# A nanobody against an unannotated protein from Actinomycetota

Target, an unannotated protein from Actinomycetota (possibly one domain of it): MAMKIRQRGWSVVRVEGLSMIPTLAPDERALVHWGAEVGLGDVVVARRMDRPELLLVKRLVRSEGDGWWLEGDNPGASDDSRAFGAVETDAVIGKVVARWAGWKFVRL

Starting binder, a nanobody numbered sequentially along its chain: QVQLVESGGGLVQAGGSLRLSCAASGSISNYWLLGWYRQAPGKQRELVAAILIGGPTEYADSVKGRFTLSRDNAKNTVYLQMNSLKPEDTAVYYCNVMGEDEYWGQGTQVTVSS

Backbone model:
Amino acid sequence: MAMKIRQRGWSVVRVEGLSMIPTLAPDERALVHWGAEVGLGDVVVARRMDRPELLLVKRLVRSEGDGWWLEGDNPGASDDSRAFGAVETDAVIGKVVARWAGWKFVRL
Amino acid sequence: QVQLVESGGGLVQAGGSLRLSCAASGSISNYWLLGWYRQAPGKQRELVAAILIGGPTEYADSVKGRFTLSRDNAKNTVYLQMNSLKPEDTAVYYCNVMGEDEYWGQGTQVTVSS
Repeated sequence: MAMKIRQRGWSVVRVEGLSMIPTLAPDERALVHWGAEVGLGDVVVARRMDRPELLLVKRLVRSEGDGWWLEGDNPGASDDSRAFGAVETDAVIGKVVARWAGWKFVRL
Repeated sequence: QVQLVESGGGLVQAGGSLRLSCAASGSISNYWLLGWYRQAPGKQRELVAAILIGGPTEYADSVKGRFTLSRDNAKNTVYLQMNSLKPEDTAVYYCNVMGEDEYWGQGTQVTVSS
């Protein structure tokens, strides 16, 4: 699923893949704040270096050098910084703030 | 803190129309959800319609095609146009906004007579 890079504002997006279980499940809808300030422990949207048309949803675990170390909450199903290293800070383009469940948003 | 005041409820004959308004005391531009829920006696509160920030407007299946949700950001107001009303639409209707904080109105009664 391709999305515009560096857009500002808000989107409801569909979660794909298993890397963020149990925090986010596949096909679950999530609320993204594009361009938001991010911090340690946030769930973020980032651009993978090796698949530039696809966006990653991962947890921002720590800073590393001038970049961010990103990990999926489900290690056995996550291709993340443990494999490709830290991403540049500008690779993080949004914050996932909530999931859509039971006809309402549930804060992350 | 945001206060929400609903208006526009009342008694209407089946097949009729009502327009509910929800006036907010402050900006509604950045809430994640603006919408209406309803609660009939003895039942749980249920979603009627909601505008999701950055997403589509959601409608309960029971009201699709009959109800239309809209907003006027300049007036900080959310509207619910209810057409082709049925007795099963009888309920107290509550305005809701949700973001970092969540606020509810006091409710407005809608009664649809057969």

Nothing here was measured: the structures are computed, and each effect was inferred by comparing how a structure prediction model scored the interfaces of variant and parent.

## CDR2 position 52, CDR3 position 98 and CDR1 position 32

The first variant, L52->F/M98->F, placed a phenylalanine in CDR2 and another in CDR3. It was a better predicted binder than the starting design, and both changes were carried forward. In the parent, L52 had packed against the target's W100 and F105, and M98 against F105 alone. F52 now met V12, L31 and F105, while F98 reached A98, F105, V106 and R107 of the target. Two flat aromatic rings probably suited this largely nonpolar surface, but the pair was tested together, so neither can claim the gain.

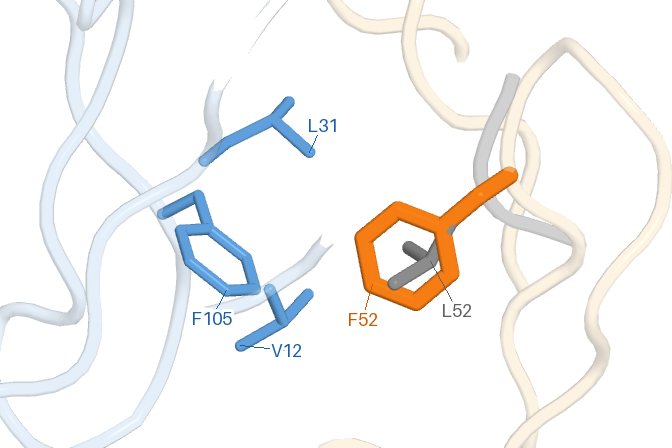
L52->F in CDR2 near the target's V12, L31 and F105, with the old side chain in gray, the new one in orange and the target's residues in blue. Throughout, dashed lines are the polar contacts of just the one model drawn; some don't hold up in repeat predictions, and the text doesn't count them.

Next came W32->M, a single change in CDR1. Predicted affinity was far lower, so the parent stayed as it was. W32 had lain against the target's W10, L31, V97 and R107, whereas the model could not settle on a position for M32. Methionine is nonpolar too, so the likely loss is the broad aromatic surface of tryptophan.

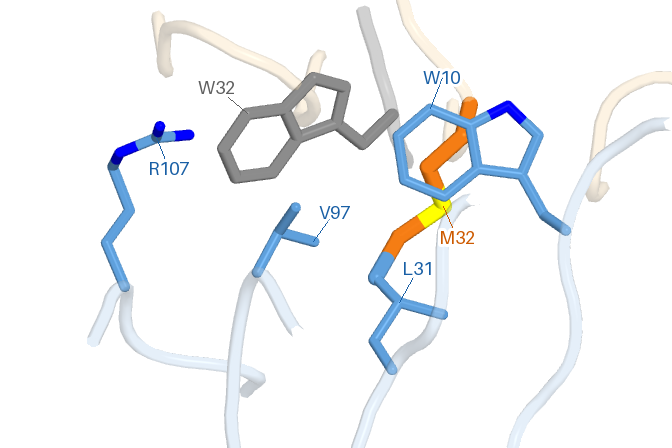
W32->M in CDR1 near the target's W10, L31, V97 and R107.

The variant F52->L/E100->G returned position 52 to leucine and removed the side chain of E100 in CDR3. It was predicted to bind far worse, and the parent was kept. L52 went back to touching the target's W100 and F105, giving up V12 and L31. The backbone of residue 100 kept its hydrogen bond to R107 with either residue, although F98 lost its contact with R107. The smaller, non-aromatic side chain at 52 may have cost contact, but the two changes cannot be separated.

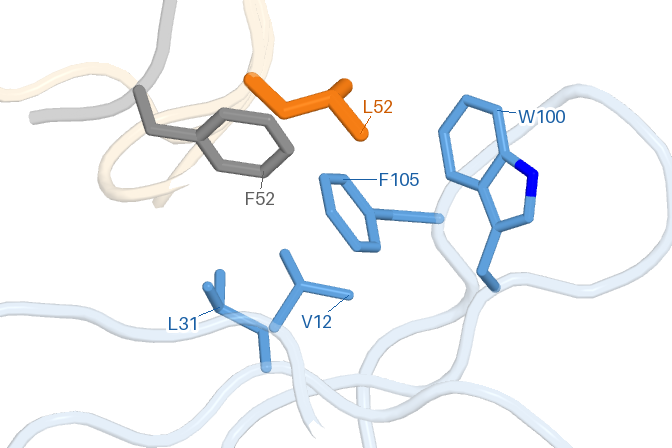
F52->L in CDR2 near the target's V12, L31, W100 and F105.

## CDR1 position 33 with CDR2 positions 54 and 58

L33->Y/E58->A put a tyrosine in CDR1 and took the acid out of CDR2. This was a far poorer predicted binder and was not adopted. L33 had packed against the target's F105, and E58 had formed a salt bridge with R29; neither Y33 nor A58 was placed with confidence. Alanine cannot pair with a positive charge, and tyrosine brings a polar hydroxyl to a nonpolar contact, so either change may have contributed.

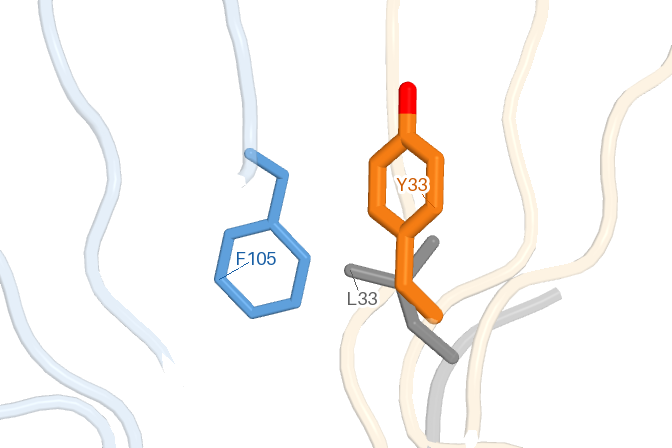
L33->Y in CDR1 near the target's F105.

L33->V/G54->W trimmed the same CDR1 side chain and gave CDR2 a tryptophan in place of a glycine. The variant was predicted to bind better than its parent, and both changes were kept. V33 held the contact with the target's F105 that L33 had made. G54 had touched nothing steadily, while W54 covered W10, S11, V12 and L31. The new contacts suggest that the large aromatic side chain helped, though W54 was never tried without V33.

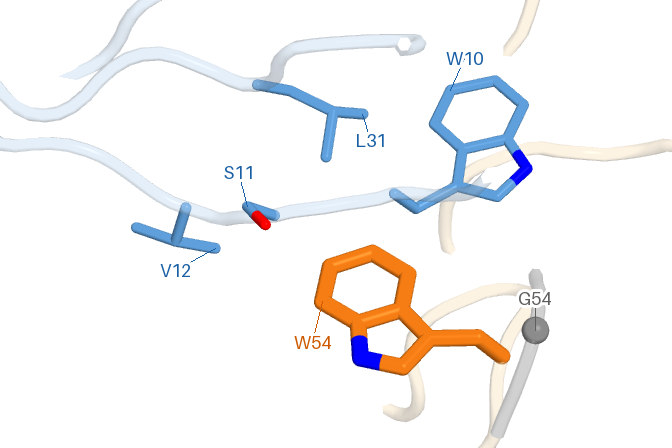
G54->W in CDR2 near the target's W10, S11, V12 and L31.

## CDR3 positions 98 and 99

F98->Y/G99->S added a hydroxyl to the ring at 98 and a small polar side chain next to it. Predicted affinity fell by a large margin, and the parent did not change. F98 had packed against the target's A98, F105, V106 and R107, and the backbone of G99 had hydrogen-bonded to R107. With the changes, the model was unsure of both residues. Extra polarity in a mostly nonpolar contact is a plausible cause, but the pair leaves open which residue mattered more.

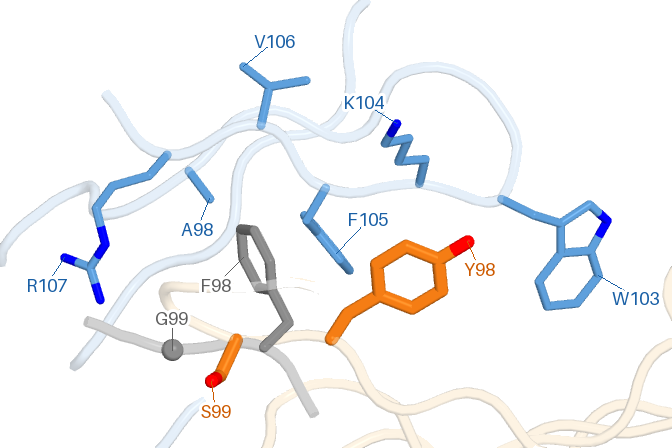
F98->Y and G99->S in CDR3 near the target's A98, W103, K104, F105, V106 and R107.

## CDR2 positions 53, 54 and 58

I53->Q/W54->V made one CDR2 residue polar and its neighbor smaller. The result was a poorer predicted binder, and the parent held. Q53 still packed against the target's W10, as I53 had, and added a hydrogen bond to it. V54 gave up the side-chain contacts of W54 with W10, S11, V12 and L31; it touched G9 instead, and its backbone bonded to that of W10. Valine offers much less nonpolar surface than tryptophan, which may explain the loss, although Q53 could have shared in it.

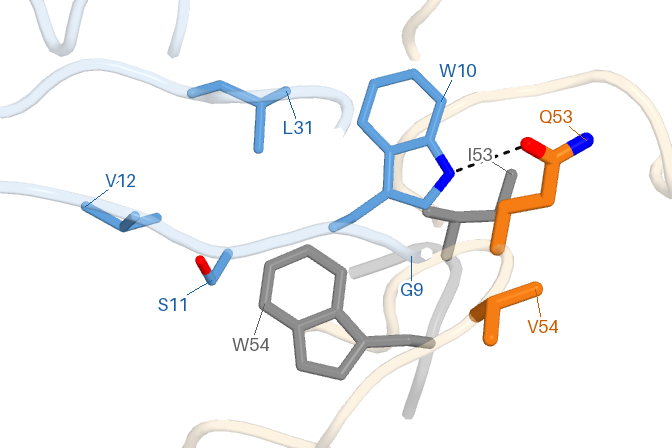
I53->Q and W54->V in CDR2 near the target's G9, W10, S11, V12 and L31.

W54->K/E58->D exchanged the tryptophan for a charged lysine and shortened the acid at 58. The variant was predicted to bind worse, so nothing was carried forward. K54 had no steady contact with the target, where W54 had covered W10, S11, V12 and L31. D58 lost both the salt bridge with R29 and the contact E58 had made with W103. A flexible, charged chain is probably a poor substitute for an aromatic one on this patch.

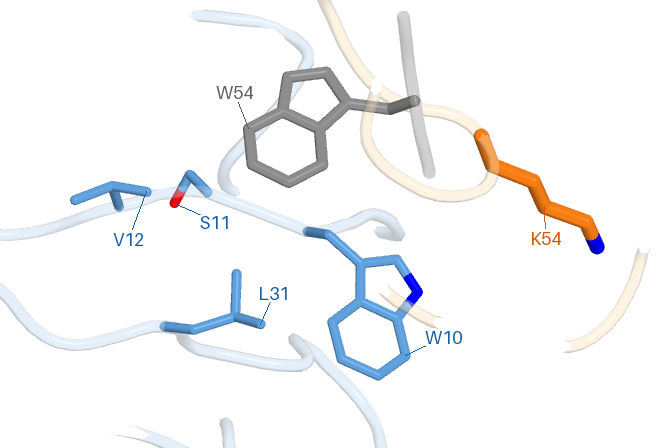
W54->K in CDR2 near the target's W10, S11, V12 and L31.

## CDR1 position 32, CDR2 position 58 and CDR3 position 101

W32->Y revisited the CDR1 tryptophan with a smaller aromatic residue. Predicted affinity was about the same, and the parent was retained. Y32 kept the contacts with the target's W10, L31 and V97 but lost those with A98 and R107. The backbone hydrogen bond from G99 to R107 also disappeared. Since methionine had failed badly here in the predictions, an aromatic ring seems to be what matters most at this position.

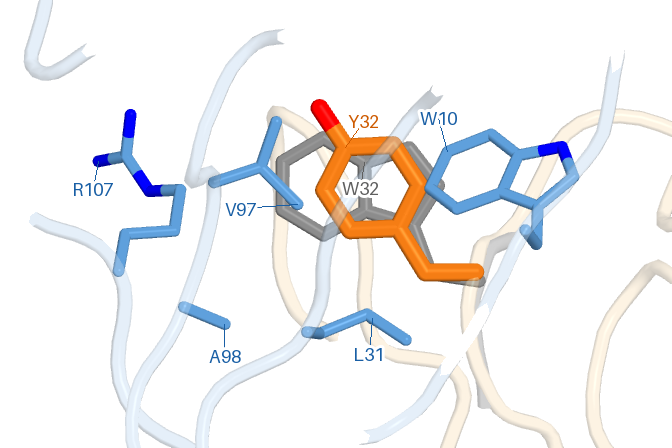
W32->Y in CDR1 near the target's W10, L31, V97, A98 and R107.

E58->D tested the shorter acid in CDR2 by itself. It was neither a better nor a poorer predicted binder, and E58 stayed. E58 had formed a salt bridge with the target's R29 and packed against W103; D58 only grazed R29. The lost contacts would have suggested a penalty, yet none appeared, perhaps because the negative charge remained. The result also hints that K54 accounted for much of the drop when these two changes were paired.

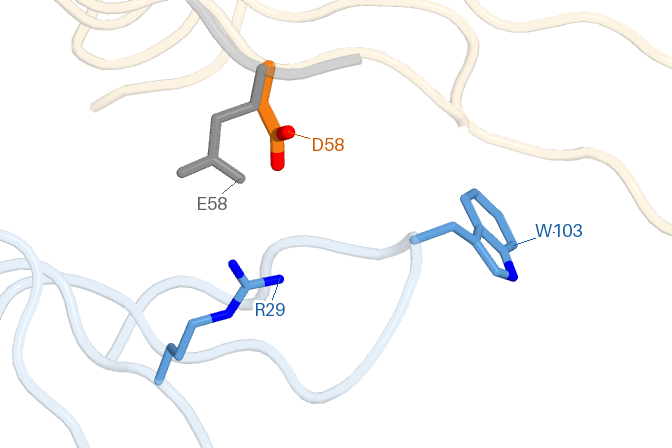
E58->D in CDR2 near the target's R29 and W103.

D101->E lengthened an acidic side chain in CDR3. The variant was predicted to bind about as well as its parent, which was kept. Both D101 and E101 made only marginal contact with the target's R107. The same charge in a spot that touches so little probably left the interface much as it was.

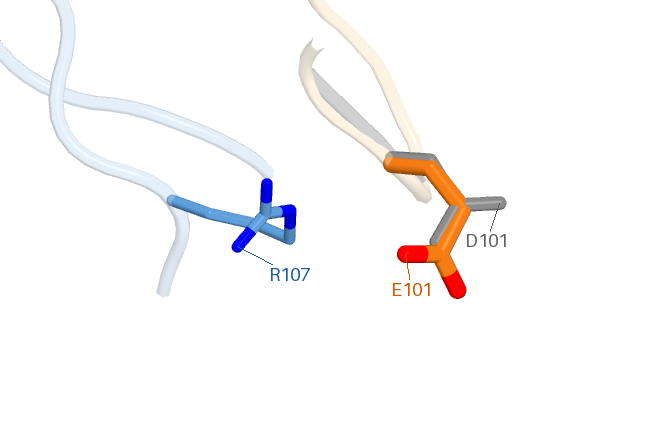
D101->E in CDR3 near the target's R107.

V33->M/D101->S placed a longer nonpolar side chain in CDR1 and an uncharged one in CDR3. This was a far poorer predicted binder, and neither change was adopted. M33 still packed against the target's F105, as V33 had, and S101 touched R107 as faintly as D101 did. The contacts therefore do not explain so large a drop, nor do they show which change was responsible.

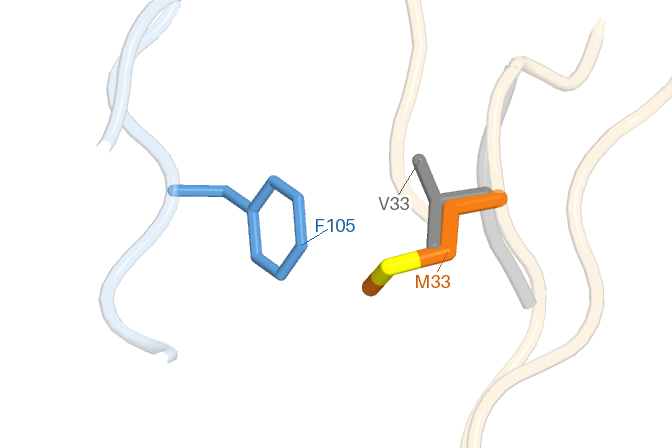
V33->M in CDR1 near the target's F105.

## CDR2 positions 54 and 56 with CDR3 position 98

W54->G/F98->N removed an aromatic side chain from each of two loops. Predicted affinity was far lower, leaving the parent in place. G54 barely met the target's W10, and the contacts with S11, V12 and L31 were gone. N98 held on to F105 and formed a hydrogen bond with R107, but no longer packed against A98 or V106. Small new contacts from W32, I53 and P56 did not make up the difference. Losing two nonpolar surfaces at once is the likely reason, with their shares unknown.

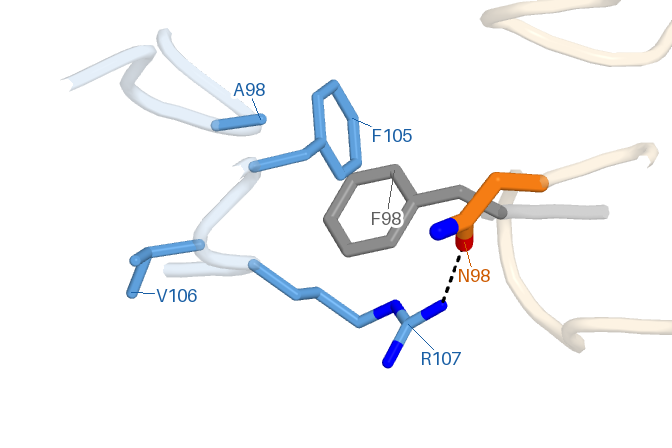
F98->N in CDR3 near the target's A98, F105, V106 and R107.

P56->E replaced a CDR2 proline with an acid. The variant was predicted to bind better, and E56 joined the parent. Neither P56 nor E56 touched the target steadily, so direct contact does not explain the gain. Some framework contacts were added and some CDR contacts lost, but many of the same shifts had accompanied W32->Y, which brought no gain. The target's site does contain R29, K104 and R107, so a longer-range attraction between opposite charges is possible, though unproven.

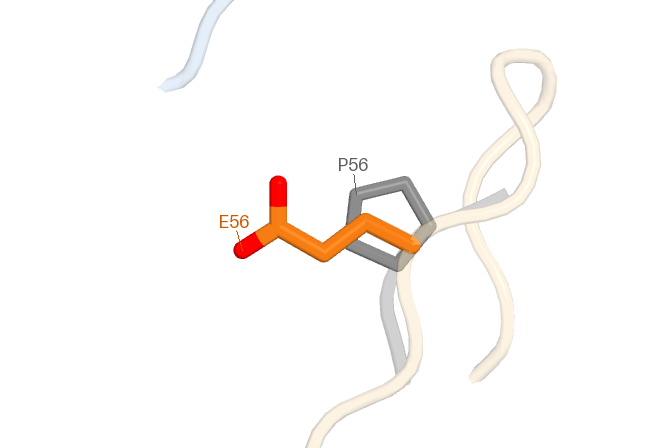
P56->E in CDR2, with no target residue close enough to be drawn.

## CDR2 positions 52 and 54 with CDR3 positions 99, 100 and 102

W54->G/E100->D removed the CDR2 tryptophan and shortened the acid in CDR3. It was predicted to bind far worse, and the parent stood. G54 only brushed the target's W10, losing S11, V12 and L31. D100 scarcely touched R107, and the backbone hydrogen bond made at E100 was lost. Glycine has no side chain to cover the nonpolar patch, which probably hurt, but D100 may have added to the damage.

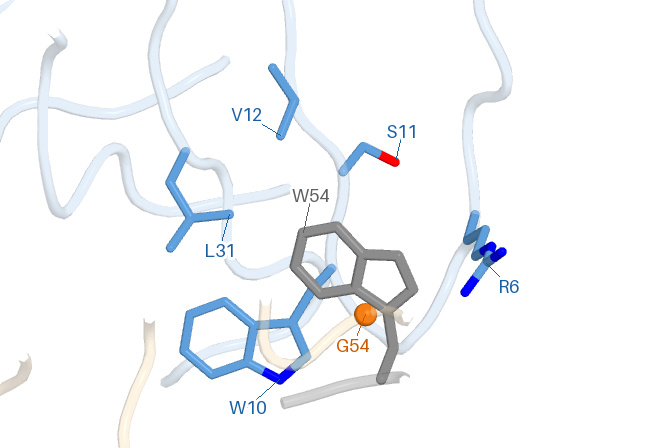
W54->G in CDR2 near the target's R6, W10, S11, V12 and L31.

F52->S/G99->S introduced a serine in CDR2 and another in CDR3. The pair made a far poorer predicted binder and was left out. F52 had packed against the target's V12 and F105, while G99 had made only slight contact with R107. The model placed neither serine confidently. A small polar side chain is unlikely to replace an aromatic ring against V12 and F105, though S99 may also have done harm.

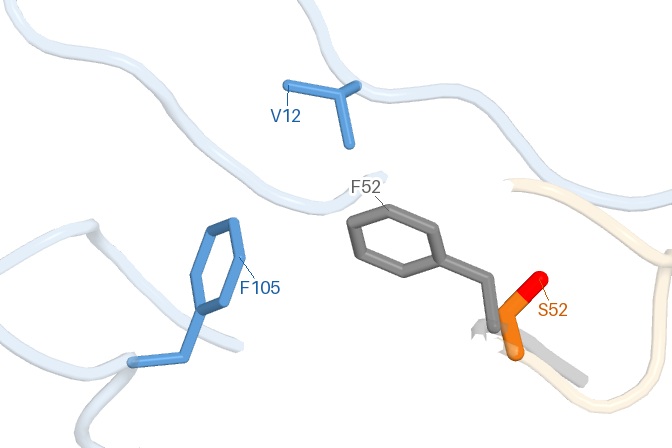
F52->S in CDR2 near the target's V12 and F105.

G99->W/E102->I put a bulky aromatic residue and a nonpolar one into CDR3. Predicted affinity dropped steeply, and the parent was unchanged. E102 had formed a salt bridge with the target's K104, which an uncharged isoleucine cannot do, and G99 had only skimmed R107. Neither W99 nor I102 had a dependable position in the model. The lost charge pair and the added bulk are both reasonable suspects, and this variant cannot tell them apart.

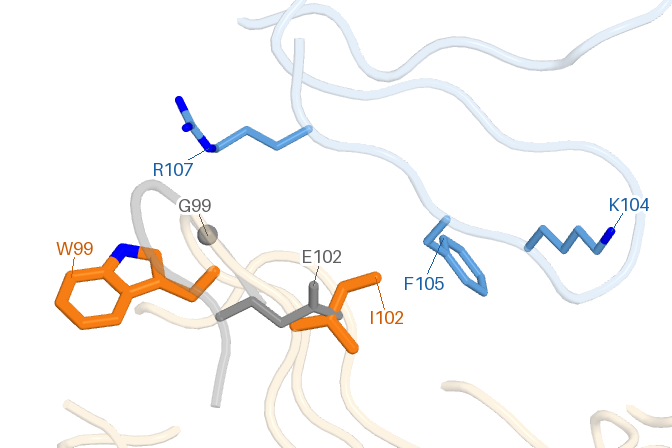
G99->W and E102->I in CDR3 near the target's K104, F105 and R107.

## The best design

The best design combined L33->V, L52->F, G54->W, P56->E and M98->F, and was a far better predicted binder than the starting nanobody: QVQLVESGGGLVQAGGSLRLSCAASGSISNYWVLGWYRQAPGKQRELVAAIFIWGETEYADSVKGRFTLSRDNAKNTVYLQMNSLKPEDTAVYYCNVFGEDEYWGQGTQVTVSS

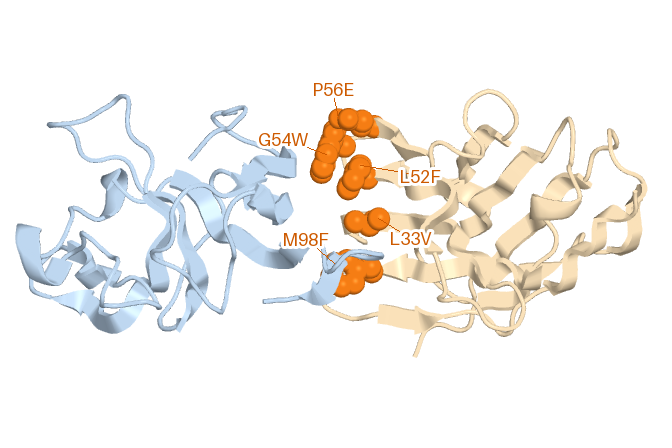
The whole final complex, with the target in pale blue, the binder in pale orange and the side chains that differ from the start as orange spheres.

## What this target wants from a binder

The predictions favor aromatic side chains on the binder at 32, 52, 54 and 98, set against a mostly nonpolar surface that includes the target's W10, V12, L31 and F105. The case is clearest at 32, where single changes showed tyrosine matching tryptophan and methionine failing. At 52, phenylalanine was favored, and variants with leucine or serine fell far behind. At 54, tryptophan was favored over valine, lysine and glycine. At 98, phenylalanine was favored, and variants with tyrosine or asparagine did much worse. The evidence at these last three positions always came from paired changes, so it is strong in pattern but not isolated.

Acids also appear useful, as the target offers R29, K104 and R107. At 58, either glutamate or aspartate served, while alanine appeared only in a failed pair. Glutamate at 56 helped by itself, without a contact to explain it. E102 pairs with K104 and is best kept, though its only test was a paired one. At 101, aspartate and glutamate were equivalent, and serine remains unresolved.

Other positions call for restraint. Valine was accepted at 33, whereas tyrosine and methionine came with large losses in pairs. Glycine is the safer choice at 99, since every variant with serine or tryptophan there fared far worse, always alongside another change. E100 makes its hydrogen bond through the backbone, so the role of its side chain is uncertain. I53 is best left alone until glutamine is tried by itself.

In short, the predictions advise against shrinking the aromatic residues, making them polar, or removing acids that face the target's positive charges.